# Reading an antibody interface on a YcfA family protein

The target is a bacterial protein of the YcfA family, and the binder is an antibody Fv made of paired heavy and light variable domains.

Target sequence: MSKRDKLWQKANSSPQNLTFNEFETLLEQSGWKFSRQKGSHRLWYSPNGQPLPIQPRKDGKAKPYQVQQFIKYQQEEE

Starting design: VH: QVQLQESGPGLVKPSQTLSLTCSFSGFSLSTPNVGVGWIRQPSGKGLEWLAHIWDDDKKKYNPSLKSRLTISKDTSKNQVSLKITSVTAADTAVYFCAHLSDDIDAMVYWGQGTLVTVSS VL: DIQMTQSTSSLSASVGDRVTITCRASQSILNGVNWYQQKPGKAVKLLIYYTDILQSGVPSRFSGSGSGTDYTLTISSLQQEDFATYFCQQVFDSPPTFGQGTKLEIK

Folding the sequences together gives this model.
Amino acid sequence: MSKRDKLWQKANSSPQNLTFNEFETLLEQSGWKFSRQKGSHRLWYSPNGQPLPIQPRKDGKAKPYQVQQFIKYQQEEE
Amino acid sequence: QVQLQESGPGLVKPSQTLSLTCSFSGFSLSTPNVGVGWIRQPSGKGLEWLAHIWDDDKKKYNPSLKSRLTISKDTSKNQVSLKITSVTAADTAVYFCAHLSDDIDAMVYWGQGTLVTVSS
Amino acid sequence: DIQMTQSTSSLSASVGDRVTITCRASQSILNGVNWYQQKPGKAVKLLIYYTDILQSGVPSRFSGSGSGTDYTLTISSLQQEDFATYFCQQVFDSPPTFGQGTKLEIK
């Protein structure tokens, strides 16, 4: 099982436990492109051009609702 | 059950310092990723964010008011305080405190507000 | 600062109506919009966060939508308890800023 597949499983089953670095790794390995930091957010684009601004929680973990939005876009794009 | 209640002086004279206290229950600032913020609403007008403080004592202030604001917390008493120096009639408003969640970037639970009038 | 504009300050409606409240940002805010309900003498209530995510305990007749600079709150079938003032808030950039509010009144 690839690193991306393990992170994808973690994001789906336990989004509250995904670190921000793991989330950005998952985005990169899913073909998303980091664009820039704008305000307090790091802006990523899906392969189809959908924007997703993300920022870490204060404890260094990903915000679950942003992980869920990534999953939604990924499922809609395949 | 999360509850917040604001307390303040009701009436303050111009040029004095306004002191507000938020007392809360149902959460603690010893819990990570939780904060308390202050918002005000002048009569018949919109809401204006003033400041917030997080569990780790990180603070942020509205830049337009920054030089006049001081926010602090007392974690053991479940209280957060806001001071506004050199008040004018423009500071007359209802003042709210609110529970903040870093998980969803929202002011999740609010107090009922306390009116402060600045008048000579 | 990002300005949030609610073009309608007051709106009259009847129980059972579908109501739409709009909010416009002075620049793109990438769905970073929350919606709040305010009633006199009551604590402000979070309804919707990040454009369209319903807060726990909020009735499903409330929904949100929008993108870029234009966002809406919709109440699909207005109830007696929904007469209140509604505020949008952007949380995309600091300082977080609010619209001036839309008061929903009984017709």
């Amino acid at each position: 099982m690839s690193k991306r597949d393990k992170l994808w499983q973690k994001a789906n089953s336990s989004p509250q436990n995904l670190t921000f670095n793991e989330f950005e790794t998952l985005l990169e390995q899913s073909g998303w492109k980091f664009s820039r930091q704008k305000g307090s957010h790091r802006l990523w684009y899906s392969p189809n051009g959908q924007p997703l601004p993300i920022q870490p929680r204060k404890d260094g973990k990903a915000k679950p609702y942003q992980v869920q939005q990534f999953i939604k876009y990924q499922q809609e794009e395949e | 059950q999360v509850q917040l209640q604001e307390s303040g002086p009701g009436l303050v004279k111009p040029s004095q310092t306004l002191s507000l206290t938020c007392s809360f229950s149902g959460f603690s600032l010893s819990t990570p990723n939780v904060g308390v913020g202050w918002i005000r609403q002048p009569s018949g007008k919109g809401l204006e964010w003033l400041a917030h403080i997080w569990d780790d004592d990180k603070k942020k202030y509205n830049p337009s008011l920054k030089s006049r604001l001081t926010i602090s917390k007392d974690t053991s008493k479940n209280q957060v305080s806001l001071k506004i120096t050199s008040v004018t009639a423009a500071d007359t408003a209802v003042y709210f405190c609110a529970h903040l969640s870093d998980d969803i970037d929202a002011m999740v639970y609010w107090g009922q507000g306390t009116l402060v009038t600045v008048s000579s | 600062d990002i300005q949030m504009t609610q073009s309608t300050s007051s709106l009259s409606a009847s129980v059972g109506d579908r109501v739409t409240i709009t909010c416009r940002a002075s620049q793109s805010i990438l769905n970073g919009v929350n919606w709040y309900q305010q009633k006199p003498g009551k604590a402000v209530k979070l309804l919707i966060y990040y454009t369209d995510i319903l807060q726990s305990g909020v009735p499903s007749r409330f929904s949100g939508s929008g993108s870029g600079t234009d966002y809406t709150l919709t109440i699909s079938s207005l109830q007696q308890e929904d007469f209140a003032t509604y505020f949008c808030q952007q949380v995309f950039d600091s300082p977080p800023t609010f619209g001036q509010g839309t008061k929903l009144e009984i017709k």

The site spans strands (R36, K38, H41, L43, Y45, P51 to P53), loops (Q55, R57 to D59, K63) and a helical surface (P64 to Q66, Q69, Y73). Target residues have no prefix, while binder residues carry H: for heavy or L: for light. Numbering runs sequentially along each chain, without an antibody scheme.

All structures and outcomes here are computed, not measured, and real binding may differ. Each step edits the parent, meaning the best design so far.

## Step 1: H:D55->Y

Here's what H:D55->Y does to this binder: it greatly raises predicted affinity. This CDR-H2 aspartate forms a salt bridge with K58, whereas tyrosine only grazes K58 and D59. Elsewhere, H:N33 gains packing against R57 and L:L30 loses P51. Removing a negative charge near D59 may help, but the contacts do not fully explain so large a gain. This variant becomes the parent.

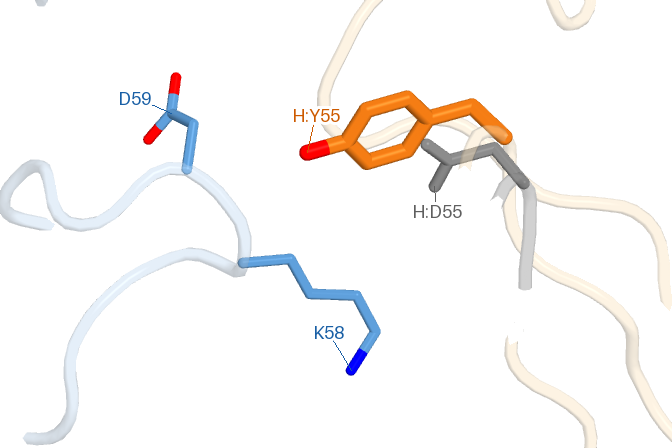
H:D55->Y beside K58 and D59, with the old side chain gray, the new one orange and target residues blue. These views use one predicted model apiece and draw its polar contacts as dashes; the text follows the consensus of the predictions, so the two can differ.

## Step 2: L:I53->M

If we introduce L:I53->M, we see looser predicted binding. The CDR-L2 isoleucine rests against Y65, while methionine gives that up and merely brushes Q68 and Q69. Losing nonpolar contact with the ring is a plausible cause. The parent stays.

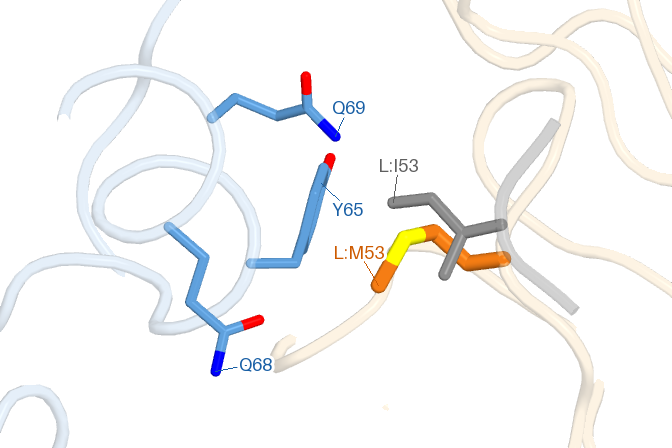
L:I53->M with target residues Y65, Q68 and Q69.

## Step 3: H:W54->Q

Variant H:W54->Q is modelled as a severely compromised binder and is dropped. Both side chains lie against K58 from CDR-H2, so the contact itself survives. Its quality probably differs: a broad aromatic face suits lysine's long hydrocarbon stem and charged tip in a way a small amide cannot match.

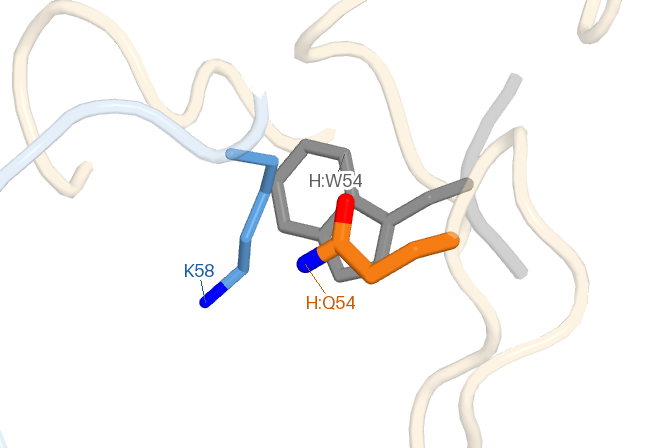
H:W54->Q beside the target's K58.

## Step 4: H:Y55->W + H:I104->V + L:F92->L

Carrying H:Y55->W + H:I104->V + L:F92->L, the binder is greatly impaired in predicted binding relative to the parent. Tryptophan settles against K58, but the shorter valine in CDR-H3 hardly reaches Y65, where isoleucine packs. In CDR-L3, leucine still meets H41 but lacks the parent's backbone hydrogen bond to it. The cost cannot be assigned to one edit, and none is kept.

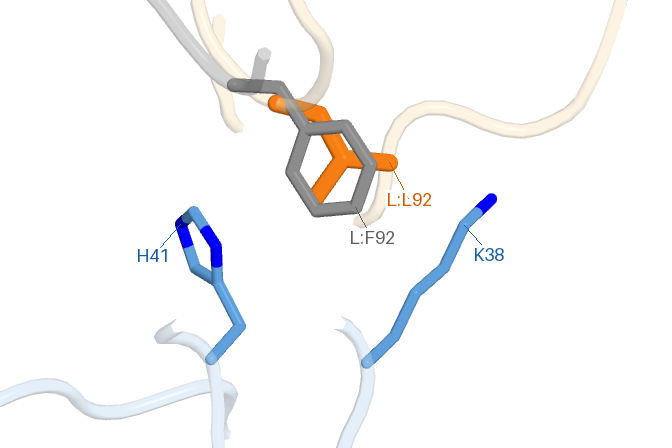
L:F92->L with target residues K38 and H41.

## Step 5: L:Y50->L

The L:Y50->L variant is expected to bind the target far less tightly than the parent. The CDR-L2 tyrosine lies against Y65 and Q69, and its ring may help seat the light chain on this helical surface. The variant cannot be placed reliably on the target, so leucine's contacts are unknown. Tyrosine stays.

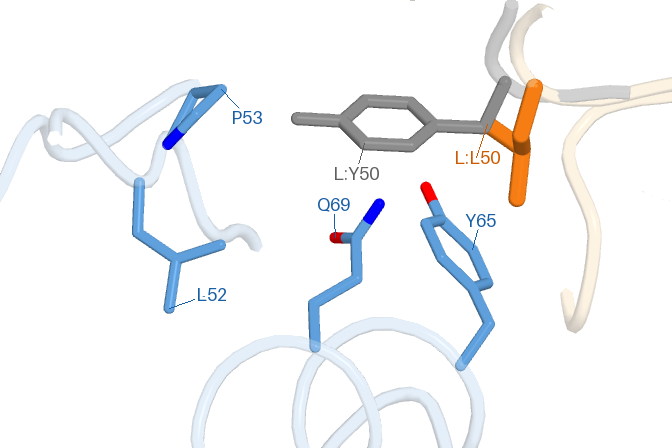
L:Y50->L with L52, P53, Y65 and Q69 of the target.

## Step 6: H:I104->N + H:D105->E

H:I104->N + H:D105->E versus the parent: much weaker predicted binding. In the parent's CDR-H3, H:I104 contacts Y65, while H:D105 forms a salt bridge with K63 and a hydrogen bond with Y65. A polar replacement beside a longer acid could upset this arrangement, although the variant's modelled position is too uncertain to show how. Both edits are discarded.

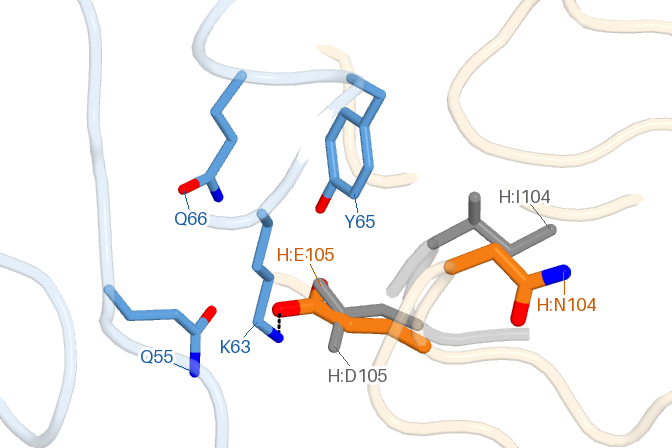
H:I104->N + H:D105->E with target residues Q55, K63, Y65 and Q66.

## Step 7: H:Y55->D + H:D105->Y + L:L30->Y

Here's what H:Y55->D + H:D105->Y + L:L30->Y does: it sharply lowers predicted affinity. The combination reverses step 1, removes the acid paired with K63, and enlarges the CDR-L1 residue resting on P53. No dependable complex emerges, so the first two edits are reasonable suspects but no more. The parent is unchanged.

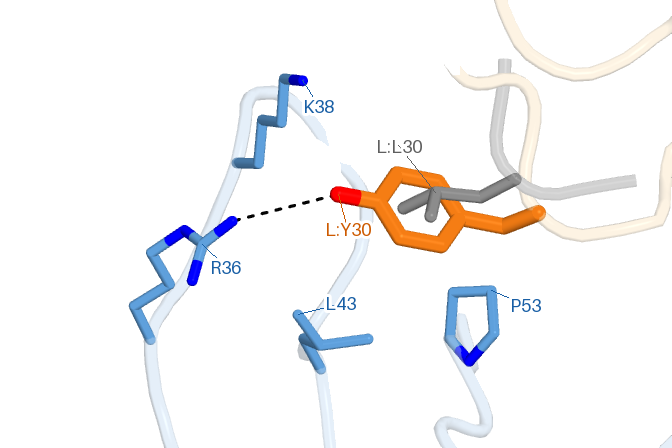
L:L30->Y with target residues R36, K38, L43 and P53.

## Step 8: H:Y55->Q + H:D103->Q

If we introduce H:Y55->Q + H:D103->Q, we can expect looser binding. H:Q55 finds no lasting partner, where tyrosine at least grazes the target. In CDR-H3, H:Q103 still lies against R57 but cannot form aspartate's salt bridge. H:N33 also loses its hydrogen bond to the D59 backbone. L:L30 regains P51, apparently too little compensation, and the parent stays.

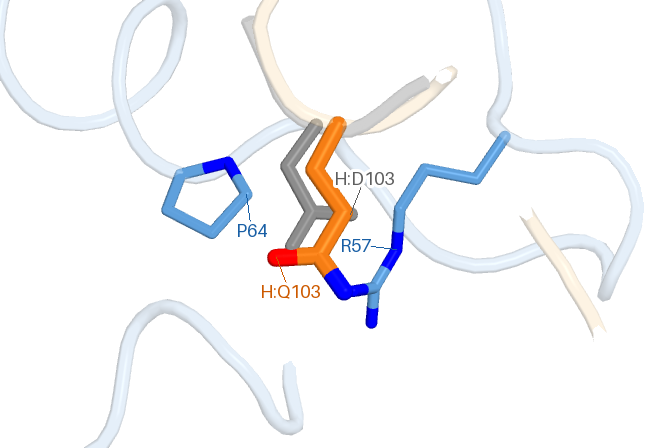
H:D103->Q beside the target's R57 and P64.

## Step 9: H:N33->D + H:D103->L + L:L30->F

Variant H:N33->D + H:D103->L + L:L30->F behaves as an improved binder in the prediction and becomes the parent. In CDR-H1, H:D33 trades asparagine's hydrogen bonds to D59 for a salt bridge with R57, accepting the like charge of D59 nearby. H:L103 gives up aspartate's bridge to R57 but keeps the packing, so the arginine effectively changes acidic partners.

Meanwhile, L:F30 covers L43, P51 and P53, where leucine reaches only P53, and L:F92 gains contact with P53 too. Both the transferred bridge and the wider nonpolar cover may contribute, but neither is tested alone.

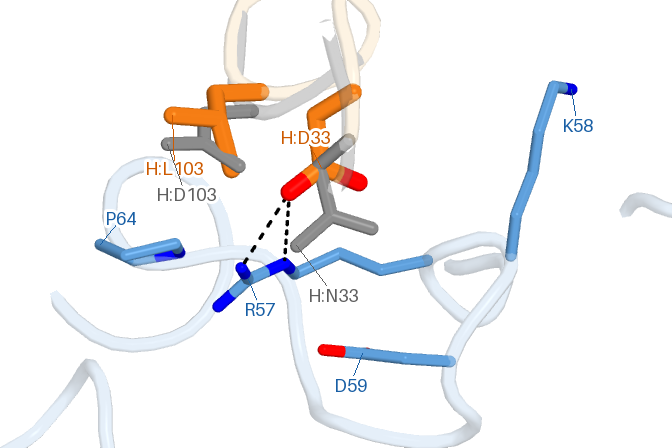
H:N33->D + H:D103->L with target residues R57, K58, D59 and P64.

## Step 10: L:D52->Q + L:I53->L + L:V91->Y

Carrying L:D52->Q + L:I53->L + L:V91->Y, the binder is about unchanged in predicted binding. In CDR-L2, L:Q52 exchanges a salt bridge with K72 for a hydrogen bond to Q69, and L:L53 preserves the Y65 contact. In CDR-L3, a valine that skims H41 becomes a tyrosine hydrogen-bonded to Y65. H:D105 also gains packing on Y65. Gains and losses may cancel, and the parent is retained.

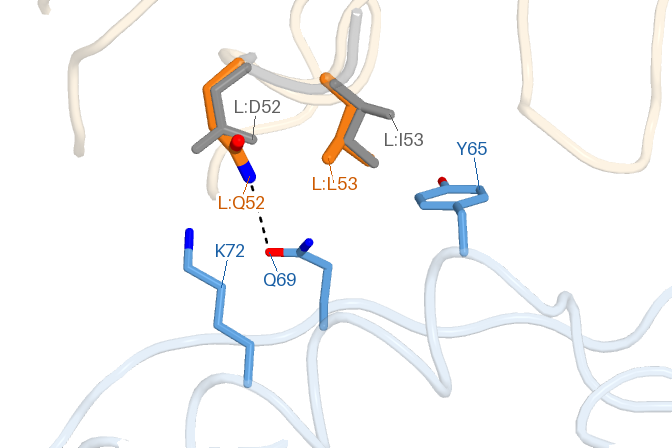
L:D52->Q + L:I53->L with target residues Y65, Q69 and K72.

## Step 11: H:D56->N + L:N31->R

The H:D56->N + L:N31->R variant is predicted to bind the target more tightly than the parent. H:N56 in CDR-H2 only skims K58, as aspartate does, and L:R31 in CDR-L1 adds a faint contact with Q69 to an existing faint one with Y73. Elsewhere, H:D102 gains packing against R57 while H:I104 loses it against Y65. These shifts offer no clear explanation. Both edits carry forward.

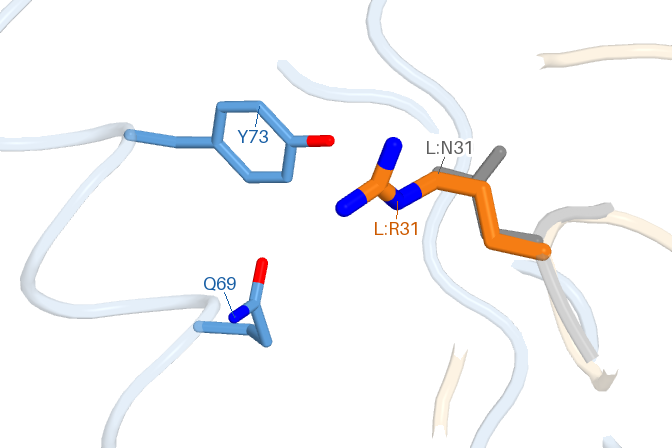
L:N31->R beside the target's Q69 and Y73.

## Step 12: H:W54->D

H:W54->D versus the parent: weaker computed binding. Aspartate replaces tryptophan's packing on K58 with a salt bridge, while H:D102 loses its R57 contact and its hydrogen bond to the K58 backbone. Together with step 3, this suggests that a large ring serves here better than a small polar group, even one of complementary charge. Tryptophan stays.

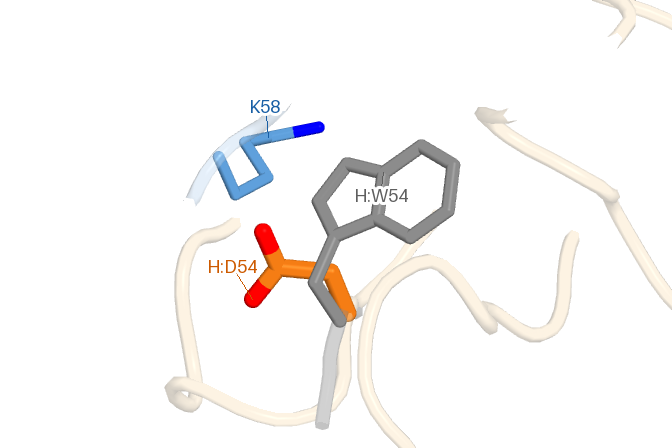
H:W54->D next to target residue K58.

## Step 13: H:Y55->W + L:I53->F

Here's what H:Y55->W + L:I53->F does to the binder: it lowers predicted affinity. In the current parent H:Y55 already rests on K58, and tryptophan does the same. L:F53 keeps Y65 and adds Q68. The contacts do not explain the decline, though either larger side chain might fit less comfortably. Neither is kept.

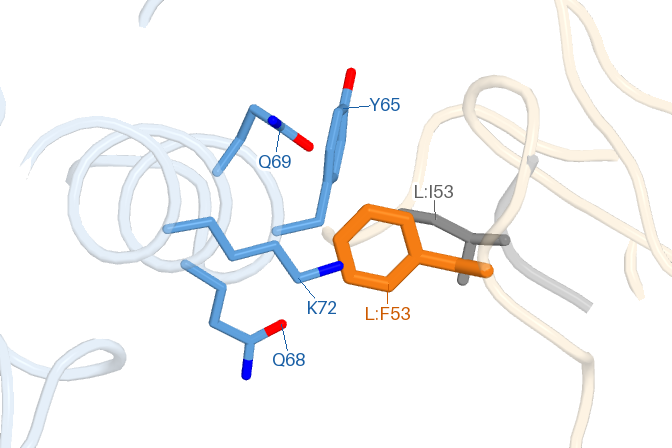
L:I53->F with target residues Y65, Q68, Q69 and K72.

## Step 14: H:K58->D + L:Y50->M + L:D93->W

If we introduce H:K58->D + L:Y50->M + L:D93->W, we see much looser predicted binding. The binder's H:K58, in CDR-H2, only grazes the target's K58, and aspartate creates a salt bridge there. However, H:D102 loses its own bridge to that lysine.

L:M50 keeps Y65 but loses Q69, and L:W93 in CDR-L3 replaces a salt bridge to K38 with packing. L:Q27 also loses its hydrogen bond to K38, while L:F30 gains K38 and leaves P51. The combined losses probably outweigh the new contacts, and the parent stays.

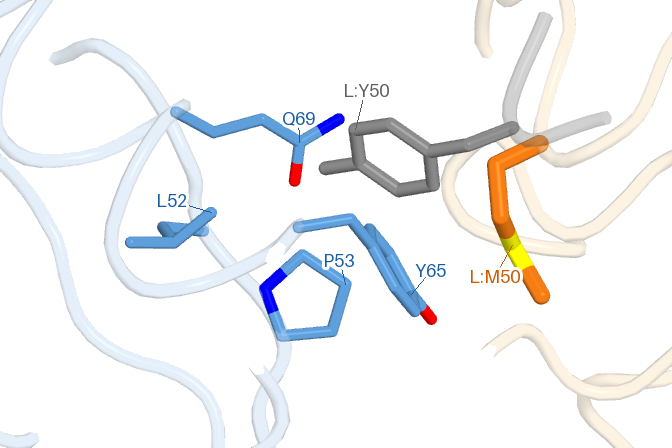
L:Y50->M with target residues L52, P53, Y65 and Q69.

## Step 15: H:P32->I + H:Y55->D

Variant H:P32->I + H:Y55->D is modelled as a compromised binder and is set aside. In CDR-H1, isoleucine reaches D59, where proline has no stable contact. But H:D55 scarcely meets K58, against which tyrosine packs, and H:D102 loses its packing on R57. Step 1 points to the aspartate as a likely cause, leaving isoleucine's own effect unknown.

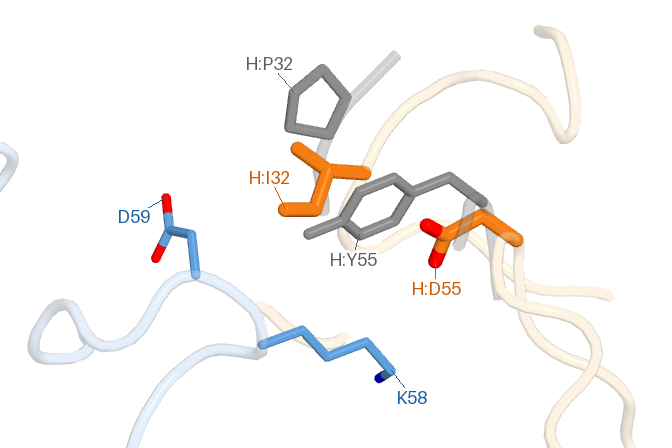
H:P32->I + H:Y55->D beside the target's K58 and D59.

## Step 16: H:D105->N

Carrying H:D105->N, the binder is impaired in predicted binding relative to the parent. Asparagine forms hydrogen bonds with Q55 and K63, but loses the packing and salt bridge with K63 and the hydrogen bond to Y65. Because the two side chains are similar in size, the charge probably matters at this CDR-H3 position. Aspartate is retained.

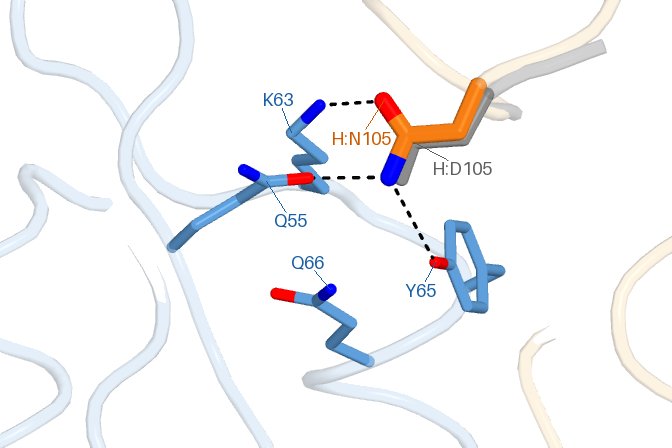
H:D105->N with Q55, K63, Y65 and Q66 of the target.

## Step 17: L:F30->R + L:Y49->H + L:F92->L

The L:F30->R + L:Y49->H + L:F92->L variant is expected to bind far less tightly than the parent. L:R30 keeps L43 and P53 but loses P51 and brings a positive charge close to R36. The framework residue L:H49 still meets Y65. L:L92 holds on to H41 but loses K38 and P53, and the L:Q27 hydrogen bond to K38 disappears. Repulsion and thinner packing plausibly combine, and none of the edits is kept.

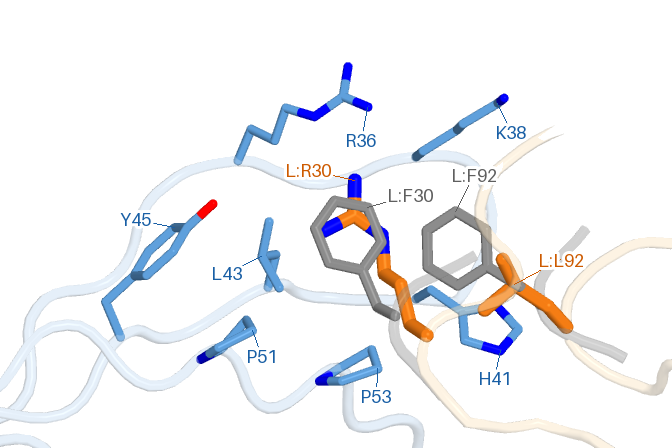
L:F30->R + L:F92->L with target residues R36, K38, H41, L43, Y45, P51 and P53.

## What this target wants from a binder

The best design is the step 11 variant, which carries H:N33->D + H:D55->Y + H:D56->N + H:D103->L + L:L30->F + L:N31->R. It is predicted to bind far better than the start, and its interface is modelled with confidence.

Final design: VH: QVQLQESGPGLVKPSQTLSLTCSFSGFSLSTPDVGVGWIRQPSGKGLEWLAHIWYNDKKKYNPSLKSRLTISKDTSKNQVSLKITSVTAADTAVYFCAHLSDLIDAMVYWGQGTLVTVSS VL: DIQMTQSTSSLSASVGDRVTITCRASQSIFRGVNWYQQKPGKAVKLLIYYTDILQSGVPSRFSGSGSGTDYTLTISSLQQEDFATYFCQQVFDSPPTFGQGTKLEIK

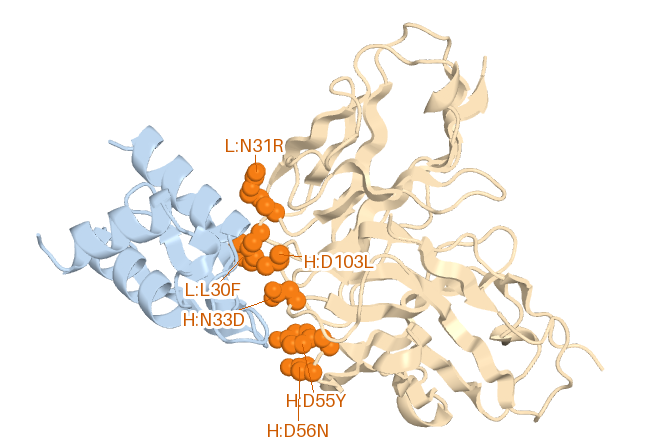
The whole final complex, with the target pale blue, the binder pale orange and side chains that differ from the start as orange spheres.

Along the target's basic loop, the predictions favor well-placed acids alongside packing residues. H:D33 pairs with R57, H:D102 with K58 and K63, and H:D105 with K63, while H:L103 lies against R57 and P64. At H:W54 and H:Y55, rings against K58 fare better than aspartates.

On the strands, the favored design sets aromatic L:F30 over L43, P51 and P53, and L:F92 against K38, H41 and P53, with L:D93 and L:Q27 as polar partners for K38. The evidence here comes only from contacts and combined edits. Around Y65, the predictions favor aromatic L:Y50 and a branched aliphatic residue such as L:I53, with L:Y49 alongside.

They disfavor removing the rings of H:W54 or L:Y50, neutralizing H:D105 and, less certainly, placing a positive charge near R36. Although the site is rich in lysine and arginine, adding a salt bridge at the expense of aromatic packing can lower predicted affinity.